# Designing an antibody against a PTS EIIB protein

The starting design is an antibody Fv set against a PTS EIIB type-2 domain-containing protein from Bacillota. All structures and binding outcomes here are computational predictions, and none has been measured.

Target: MKIACVCAMGLGSSLILRMTVETALKQLHMKDVEVEVVDTSTARGSQADIIVSSHSFCEQLSDMGVAMIEVVNYTDANYIKEQLQKILFAQ

Starting Fv: VH: EVQLQQSGAELVKPGASVKLSCTASGFTDDDYLIHWVKQRPEKGLEWIGRIAPEDGETKYDPKFQDKATITADTSSNTAYLQLSSLTSEDTAVYYCAGEDESPWDYWGQGTTLTVSS VL: DIQMTQSPASLSASVGETVTITCRASGNLFNFVAWYQQKQGKSPQLLVYNAKKLGDGVPSRFSGSGSGTQYSLKINSLQPEDFGSYYCQHDTGLLSTFGGGTKLEIK

Folding the sequences together gives this model.
């Protein structure tokens, strides 16, 4: 599984979001998940299974047909845990 | 270097309980997982559940939720599988398996449980 | 719950042949797929994880492929030691499910 973190302001906020995603994965005991930080143009070629970003970027990338985790609070690891489980098991 | 040593074979009567053990050695990371797997004769592998010994968190297959209890003792690096209200359907080989960076690299030798009526 | 169907249930092949074992799921597995070999009377051994990654010490004649709901294990140029049972697994760290298994026998 590959997760792409896409930040509204490029790389800076995406590093915070990456740390939050990695915290959520560790708390779920999920192993061997690749997490990367990309901008919007790079995200389209990333081959990510899941995109984690703001509402506006998730909307811009909505044509990719990739699962989206839309975040408001970039430090909310519990929200990301809930959304990951929803994507994995609510199919 | 990683080794999982399981307790010896068990012969028990229907209605009893049993506690199987799996002792881990050689893991370098404290956040490994220990899984338990059932294999009946001529049957495939069935996942029972797992424990994260570091924080004690457990997960179970729903079909084993009322049958199995998984615990761990971090001071002895031992995970336990307790099976309750034993029936002939519980006669099987039980494996423990360890997960660290790669899924389930390490398996115990298996413990044979026979439930004899 | 995600349902897993492994096929074929049994397979006869000769040394030197190439075989493929398939695992189909009722939902997207997100490459959380592993493959195991089990020889008679022995514990299972990891072959492939994360759909395509080869386990440590596993011969390169083994390969995994697939995405979404369908995954395969390919064994190129079968060797005498490759006969036994094979299992696919969906494993997320939260829940796990095994396929029904494939018995690979020498022809």
């Amino acid at each position: 599984m590959k997760i792409a973190c896409v930040c509204a302001m490029g790389l800076g906020s995406s590093l915070i979001l990456r740390m939050t995603v990695e915290t959520a994965l560790k708390q779920l005991h999920m192993k061997d998940v690749e997490v990367e930080v990309v901008d919007t143009s790079t995200a389209r070629g990333s081959q990510a299974d899941i995109i984690v970003s703001s509402h506006s970027f998730c909307e811009q990338l909505s044509d990719m047909g990739v699962a989206m985790i839309e975040v408001v609070n970039y430090t909310d690891a519990n929200y990301i845990k809930e959304q990951l489980q929803k994507i994995l098991f609510a199919q | 270097e990683v080794q999982l040593q399981q307790s010896g074979a068990e012969l028990v009567k229907p209605g009893a309980s049993v506690k199987l053990s799996c002792t881990a050695s050689g893991f370098t990371d404290d956040d490994y997982l220990i899984h338990w797997v059932k294999q009946r004769p001529e049957k495939g592998l069935e996942w029972i559940g797992r424990i994260a010994p570091e924080d004690g968190e457990t997960k179970y297959d729903p079909k084993f939720q009322d049958k199995a209890t998984i615990t761990a003792d971090t001071s002895s690096n031992t995970a336990y599988l307790q099976l309750s209200s034993l029936t002939s359907e519980d006669t099987a080989v039980y494996y423990c398996a360890g997960e660290d960076e790669s899924p389930w690299d390490y398996w115990g030798q298996g413990t044979t449980l026979t439930v004899s009526s | 719950d995600i349902q897993m169907t492994q096929s074929p249930a049994s397979l006869s092949a000769s040394v030197g042949e190439t075989v493929t074992i398939t695992c189909r799921a009722s939902g997207n597995l997100f490459n959380f797929v592993a493959w195991y070999q089990q020889k008679q009377g022995k514990s299972p051994q990891l072959l492939v994880y994360n759909a395509k990654k080869l386990g440590d010490g596993v011969p390169s004649r083994f390969s995994g492929s697939g995405s979404g709901t369908q995954y395969s294990l390919k064994i190129n140029s079968l060797q005498p030691e490759d006969f036994g049972s094979y299992y696919c697994q969906h494993d997320t760290g939260l829940l796990s499910t095994f396929g029904g298994g494939t018995k690979l026998e020498i022809k």

Numbering runs sequentially along each chain. Antibody residues are marked VH or VL, and unmarked residues belong to the target.

VH sits against a polar loop, where VH Asp55 hydrogen-bonds to His29 and VH Asp31 forms salt bridges with Lys31 and nearby Lys26. VL covers a greasier surface. VL Phe30 and VL Phe32 lie against Met1 and Leu88, while VL Thr92, VL Leu94 and VL Leu95 gather around Phe89. Each variant is compared with its parent, the best design up to that point.

1. Aspartate in place of VH Glu57, threonine in place of VH Ser102 and valine in place of VL Leu94 are together expected to enhance affinity. In CDR-H2, the shorter acid settles against His29, which the glutamate only grazed. The CDR-L3 valine keeps Leu28 and Phe89 and adds Met30, while VH Thr102 makes no lasting contact. Elsewhere, VL His90 meets Phe89, and VH Asp100 takes over from VH Asp31 in hydrogen bonding to Lys31. Closer packing may explain the gain, though no substitution can be singled out. This variant becomes the parent.

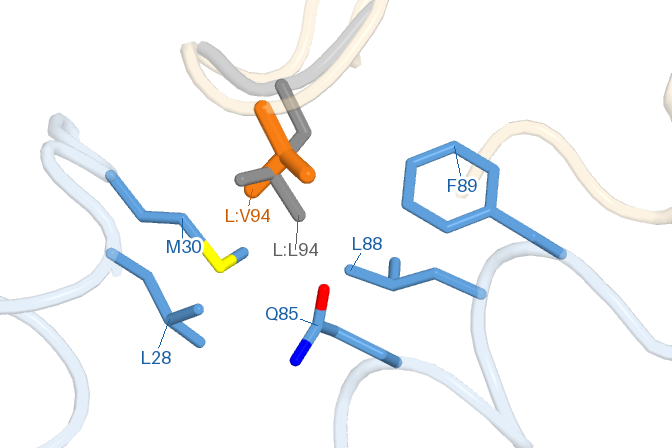
Valine in place of VL Leu94 near Leu28, Met30 and Phe89, with the old side chain gray, the new one orange and target residues blue. Each close-up shows one of several predicted models, with close polar atoms joined by dashes; only those that persist from model to model count as bonds in the text.

2. Leucine in place of VL Thr92 is expected to reduce affinity sharply. This CDR-L3 side chain trades Phe89 for Leu88, while VL Phe32 loses Leu88, VL His90 loses Phe89 and VL Val94 loses Met30. Although the surface is hydrophobic, leucine seems to fit among these neighbors less well than the compact, hydroxyl-bearing threonine.

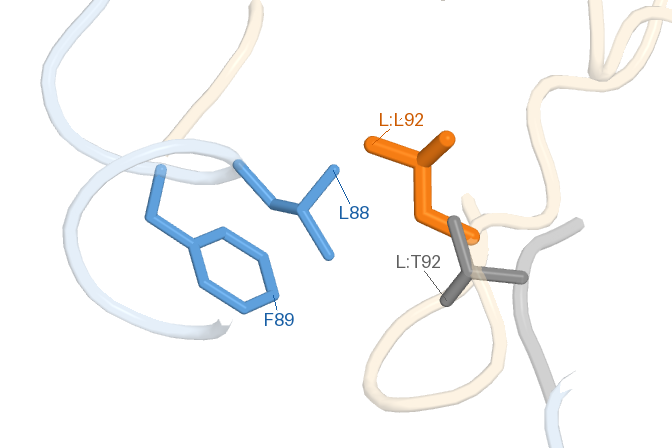
Leucine in place of VL Thr92, beside Leu88 and Phe89.

3. With glycine in place of VH Leu33, tyrosine in place of VH Arg50 and leucine in place of VL Phe32, expected affinity falls steeply. The tyrosine hydrogen-bonds to His29, which the arginine hardly reached, but the glycine gives up packing there. The CDR-L1 leucine holds Met1 and Met30 without the ring's reach to Val33 and Leu88. Lost packing plausibly outweighs the new bond.

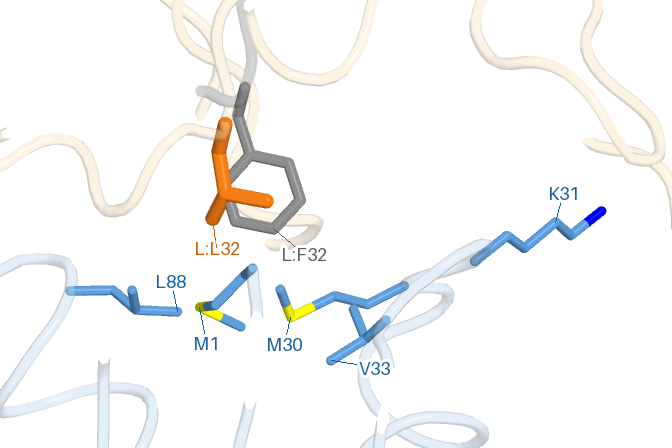
Leucine in place of VL Phe32, with Met1, Met30, Val33 and Leu88.

4. Tyrosine in place of VL Phe30 is expected to reduce affinity greatly. The CDR-L1 ring still touches Met1, Asp49, Ile87 and Leu88, so its partners do not explain the drop. Elsewhere, VL His90 leaves Phe89 and Lys31 switches back to VH Asp31. The added hydroxyl may be costly to accommodate in a mostly nonpolar site.

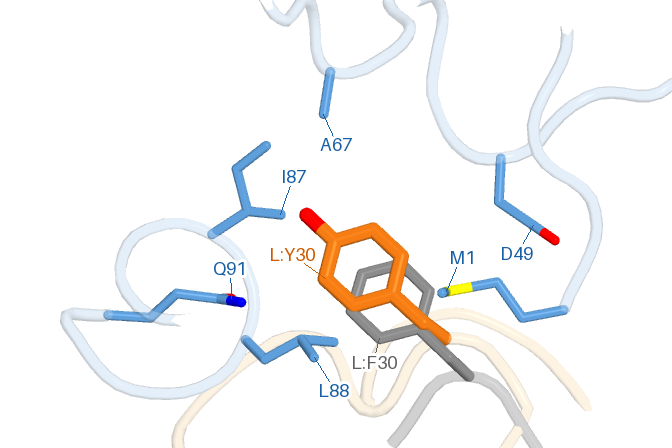
Tyrosine in place of VL Phe30, with Met1, Asp49, Ile87 and Leu88.

5. Histidine in place of VL Asn28 is expected to reduce affinity. Both residues make a backbone hydrogen bond with Gln91, but VL Phe30 now loses Asp49 and VL His90 loses Phe89. The bulkier side chain may nudge CDR-L1 out of position.

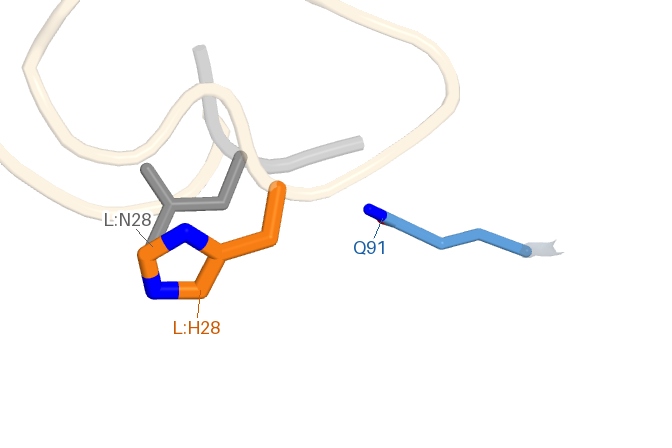
Histidine in place of VL Asn28, next to Gln91.

6. Combining arginine in place of VH Glu101, isoleucine in place of VL Thr92 and methionine in place of VL Leu95 brings a large expected reduction in affinity. The arginine loses the glutamate's faint touch on Lys31, whose positive charge may repel it. Both new VL residues contact Phe89, and the isoleucine adds Leu88. Yet the same neighboring contacts vanish as in variant 2, which casts suspicion on VL position 92.

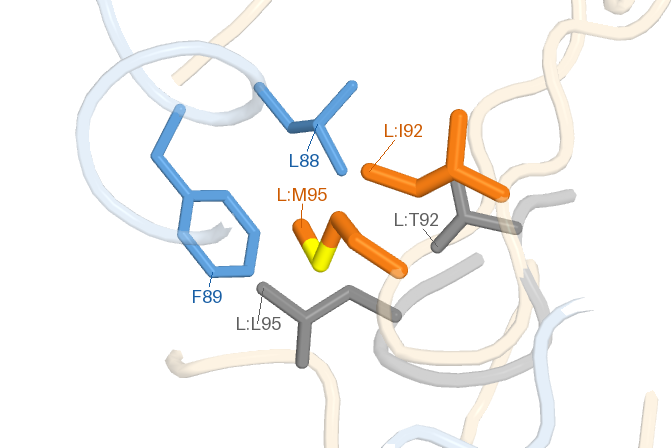
Isoleucine in place of VL Thr92 and methionine in place of VL Leu95, near Leu88 and Phe89.

7. Valine in place of VH Ala52, methionine in place of VL Phe30 and aspartate in place of VL Leu95 are expected to reduce affinity severely. The original residues lay against His29, the patch around Leu88, and Phe89, respectively. The variant cannot be placed reliably on the target, so its contacts are unknown. Losing a ring and putting a charge beside Phe89 are both plausible liabilities.

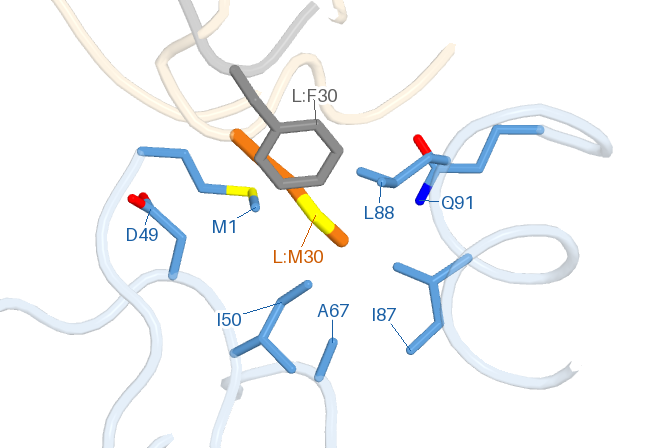
Methionine in place of VL Phe30, with Met1, Asp49, Ile87 and Leu88.

8. Methionine in place of VH Trp104 is expected to enhance affinity. Neither side chain makes steady contact with the target from this CDR-H3 position, and the visible gain is VL Thr92 reaching Leu88. The effect is presumably indirect, perhaps through how VH and VL sit together. This variant is the new parent.

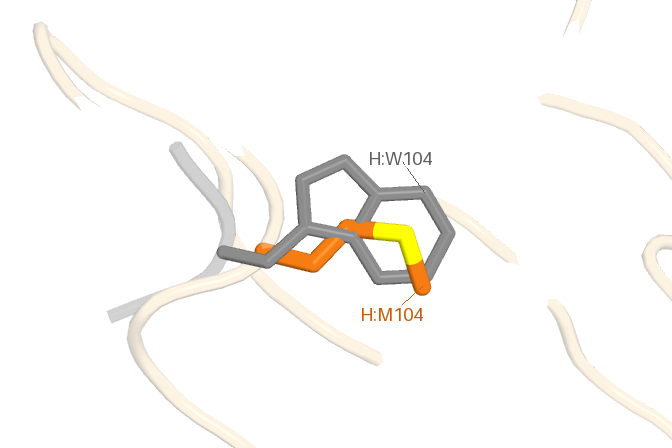
Methionine in place of VH Trp104, with no target residue close enough to show.

9. Valine in place of VL Phe32 is expected to cost a great deal of affinity. Where the ring spanned Met1, Met30, Val33 and Leu88, valine reaches only Met1, and nearby packing on Asp32, Leu88 and Phe89 loosens too. As with leucine in variant 3, a smaller aliphatic group appears unable to cover this patch.

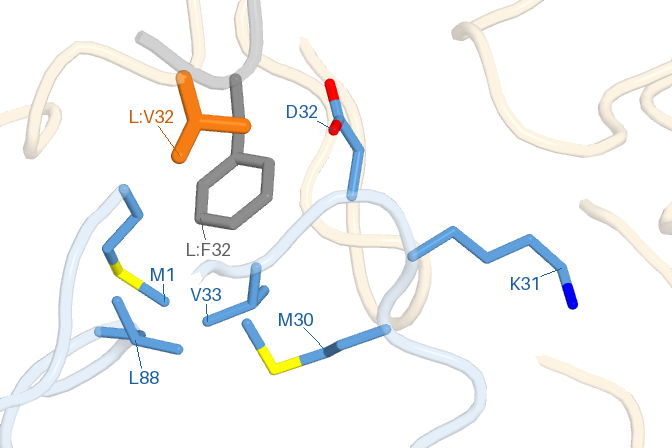
Valine in place of VL Phe32, with Met1, Met30, Val33 and Leu88.

10. Alanine in place of VL Gly55 leaves expected affinity about the same. This CDR-L2 position stays clear of the target either way. A backbone hydrogen bond appears between VL Asp1 and Phe89 without evident benefit, and the parent is kept.

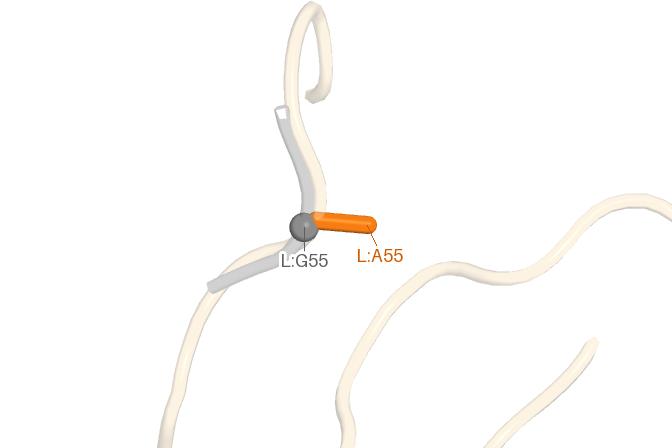
Alanine in place of VL Gly55, with no target residue in range.

11. Leucine in place of VH Pro53, aspartate in place of VH Glu101 and alanine in place of VL Leu29 make little difference to expected affinity. The aspartate only brushes Lys31, as the glutamate did, and the other positions remain off the target. VL His90 slips from Phe89. The parent stands.

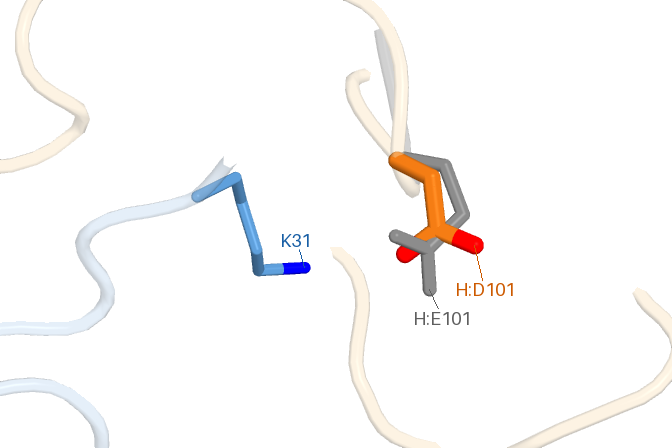
Aspartate in place of VH Glu101, near Lys31.

12. Isoleucine in place of VH Arg50, tryptophan in place of VL Phe30 and phenylalanine in place of VL Tyr49 are expected to reduce affinity drastically. No trustworthy binding arrangement emerges, leaving the cause uncertain. The arginine and tyrosine were only marginally in contact, so suspicion falls on the larger ring at the closely packed VL position 30.

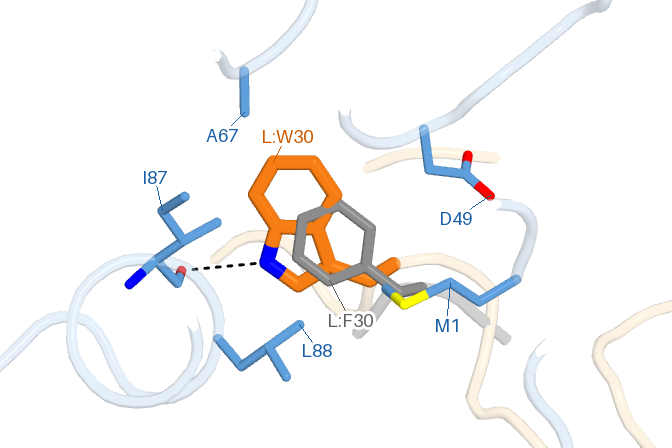
Tryptophan in place of VL Phe30, with Met1, Asp49, Ile87 and Leu88.

13. Aspartate in place of VH Glu101, alanine in place of VL Leu29 and isoleucine in place of VL Asp91 are expected to enhance affinity. The CDR-H3 aspartate now forms a salt bridge with Lys31, and VL Asp1 and VL Ser26 hydrogen-bond to Gln91, although VL Phe32 and VL Thr92 shed some packing. Neither new VL side chain steadily touches the target. Variant 11 shared the first two substitutions without a gain, so the isoleucine may help by reshaping CDR-L3, or that variant's VH Leu53 may have masked a benefit. All three substitutions pass into the new parent.

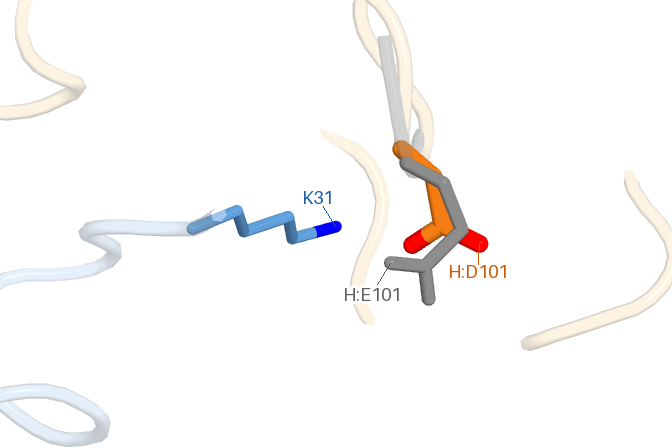
Aspartate in place of VH Glu101, shown with Lys31.

14. Arginine in place of VL Asn50 is expected to leave affinity essentially unchanged. In CDR-L2, a hydrogen bond to Asp32 becomes a salt bridge, and packing is preserved. The cost of stripping water from the charges may cancel their extra attraction. The asparagine stays.

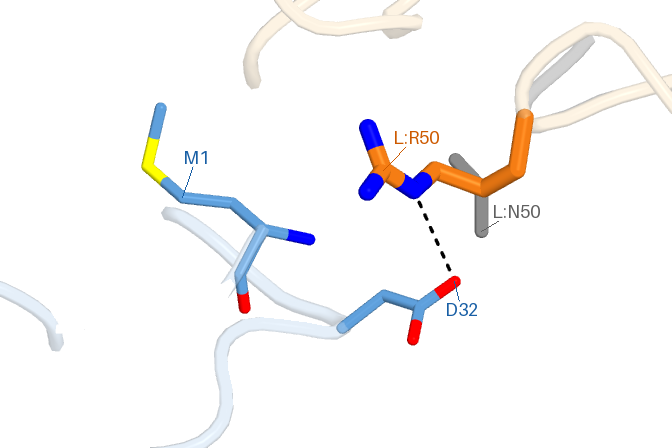
Arginine in place of VL Asn50, with Met1 and Asp32.

15. A large reduction in affinity is expected from isoleucine in place of VL His90. The histidine rests against Phe89, whereas isoleucine makes no stable contact. VL Ile2 also loses Phe89, and the VH Asp101 salt bridge and VL Ser26 hydrogen bond disappear. Such scattered losses suggest that histidine supports the shape of CDR-L3 as well as touching the target.

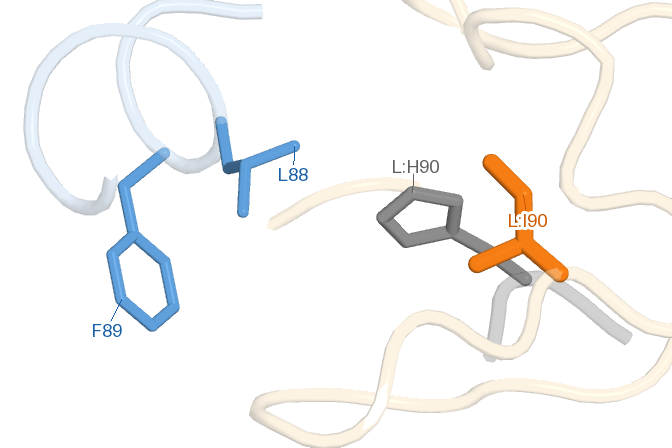
Isoleucine in place of VL His90, near Leu88 and Phe89.

16. Isoleucine in place of VH Asp31, alanine in place of VL Thr92 and proline in place of VL Leu95 are expected to reduce affinity heavily. The isoleucine drops a faint contact with Lys31, the alanine skims less of the target than threonine did, and the proline abandons Phe89. Hydrogen bonds to Lys31 and Gln91 also go. Proline may distort CDR-L3, but the three effects cannot be separated.

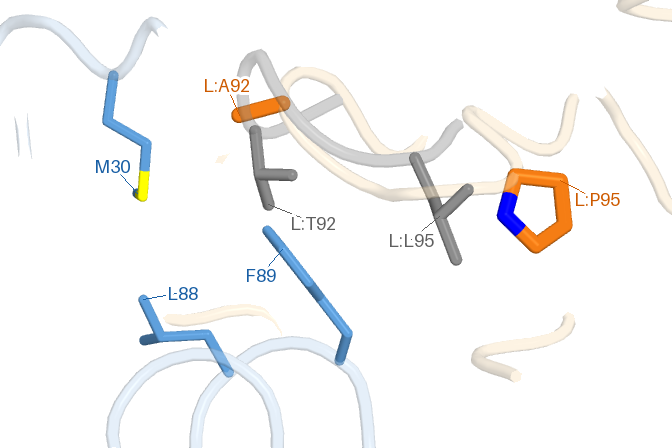
Alanine in place of VL Thr92 and proline in place of VL Leu95, with Met30, Leu88 and Phe89.

17. With tyrosine in place of VL Leu95, expected affinity holds steady. The ring lies against Phe89 just as leucine does, suggesting room for either bulky side chain. The parent is retained.

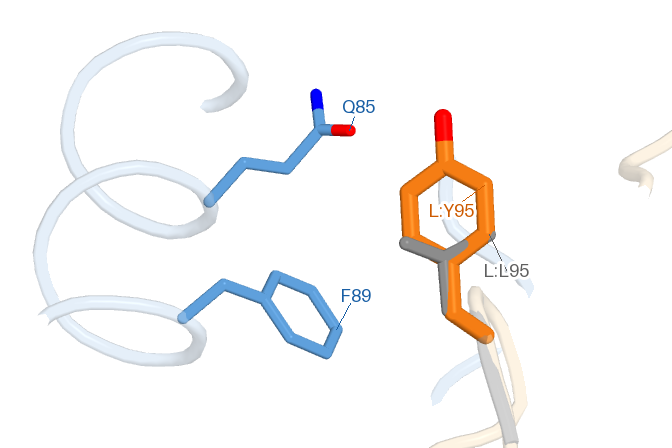
Tyrosine in place of VL Leu95, with Gln85 and Phe89.

Variant 13 is the best design overall, with a confidently modelled interface and much higher expected affinity than the start. It carries VH Asp57, VH Asp101, VH Thr102, VH Met104, VL Ala29, VL Ile91 and VL Val94.

Final Fv: VH: EVQLQQSGAELVKPGASVKLSCTASGFTDDDYLIHWVKQRPEKGLEWIGRIAPEDGDTKYDPKFQDKATITADTSSNTAYLQLSSLTSEDTAVYYCAGEDDTPMDYWGQGTTLTVSS VL: DIQMTQSPASLSASVGETVTITCRASGNAFNFVAWYQQKQGKSPQLLVYNAKKLGDGVPSRFSGSGSGTQYSLKINSLQPEDFGSYYCQHITGVLSTFGGGTKLEIK

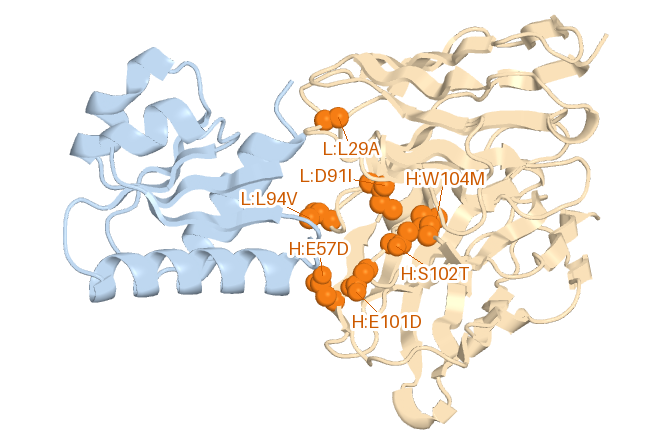
The final complex, with the target pale blue, the antibody pale orange and side chains that differ from the start as orange spheres.

For this target, the predictions favor phenylalanine at both VL 30 and VL 32, covering Met1, Met30, Ile87 and Leu88. Around Phe89 they favor VL His90, VL Thr92, VL Val94 and either leucine or tyrosine at VL 95. On the polar loop, the best design offers short acids, with VH Asp55 and VH Asp57 at His29 and VH Asp101 at Lys31, while Asp32 accepts asparagine or arginine at VL 50. Positions off the interface, such as VH 104, can also matter.

The predictions argue against a hydroxyl on the ring at VL 30, a smaller side chain at VL 32, histidine at VL 28, and aliphatic replacements at VL 90 or VL 92. Arginine at VH 101 and aspartate or proline at VL 95 also look risky, though they appear only alongside other substitutions.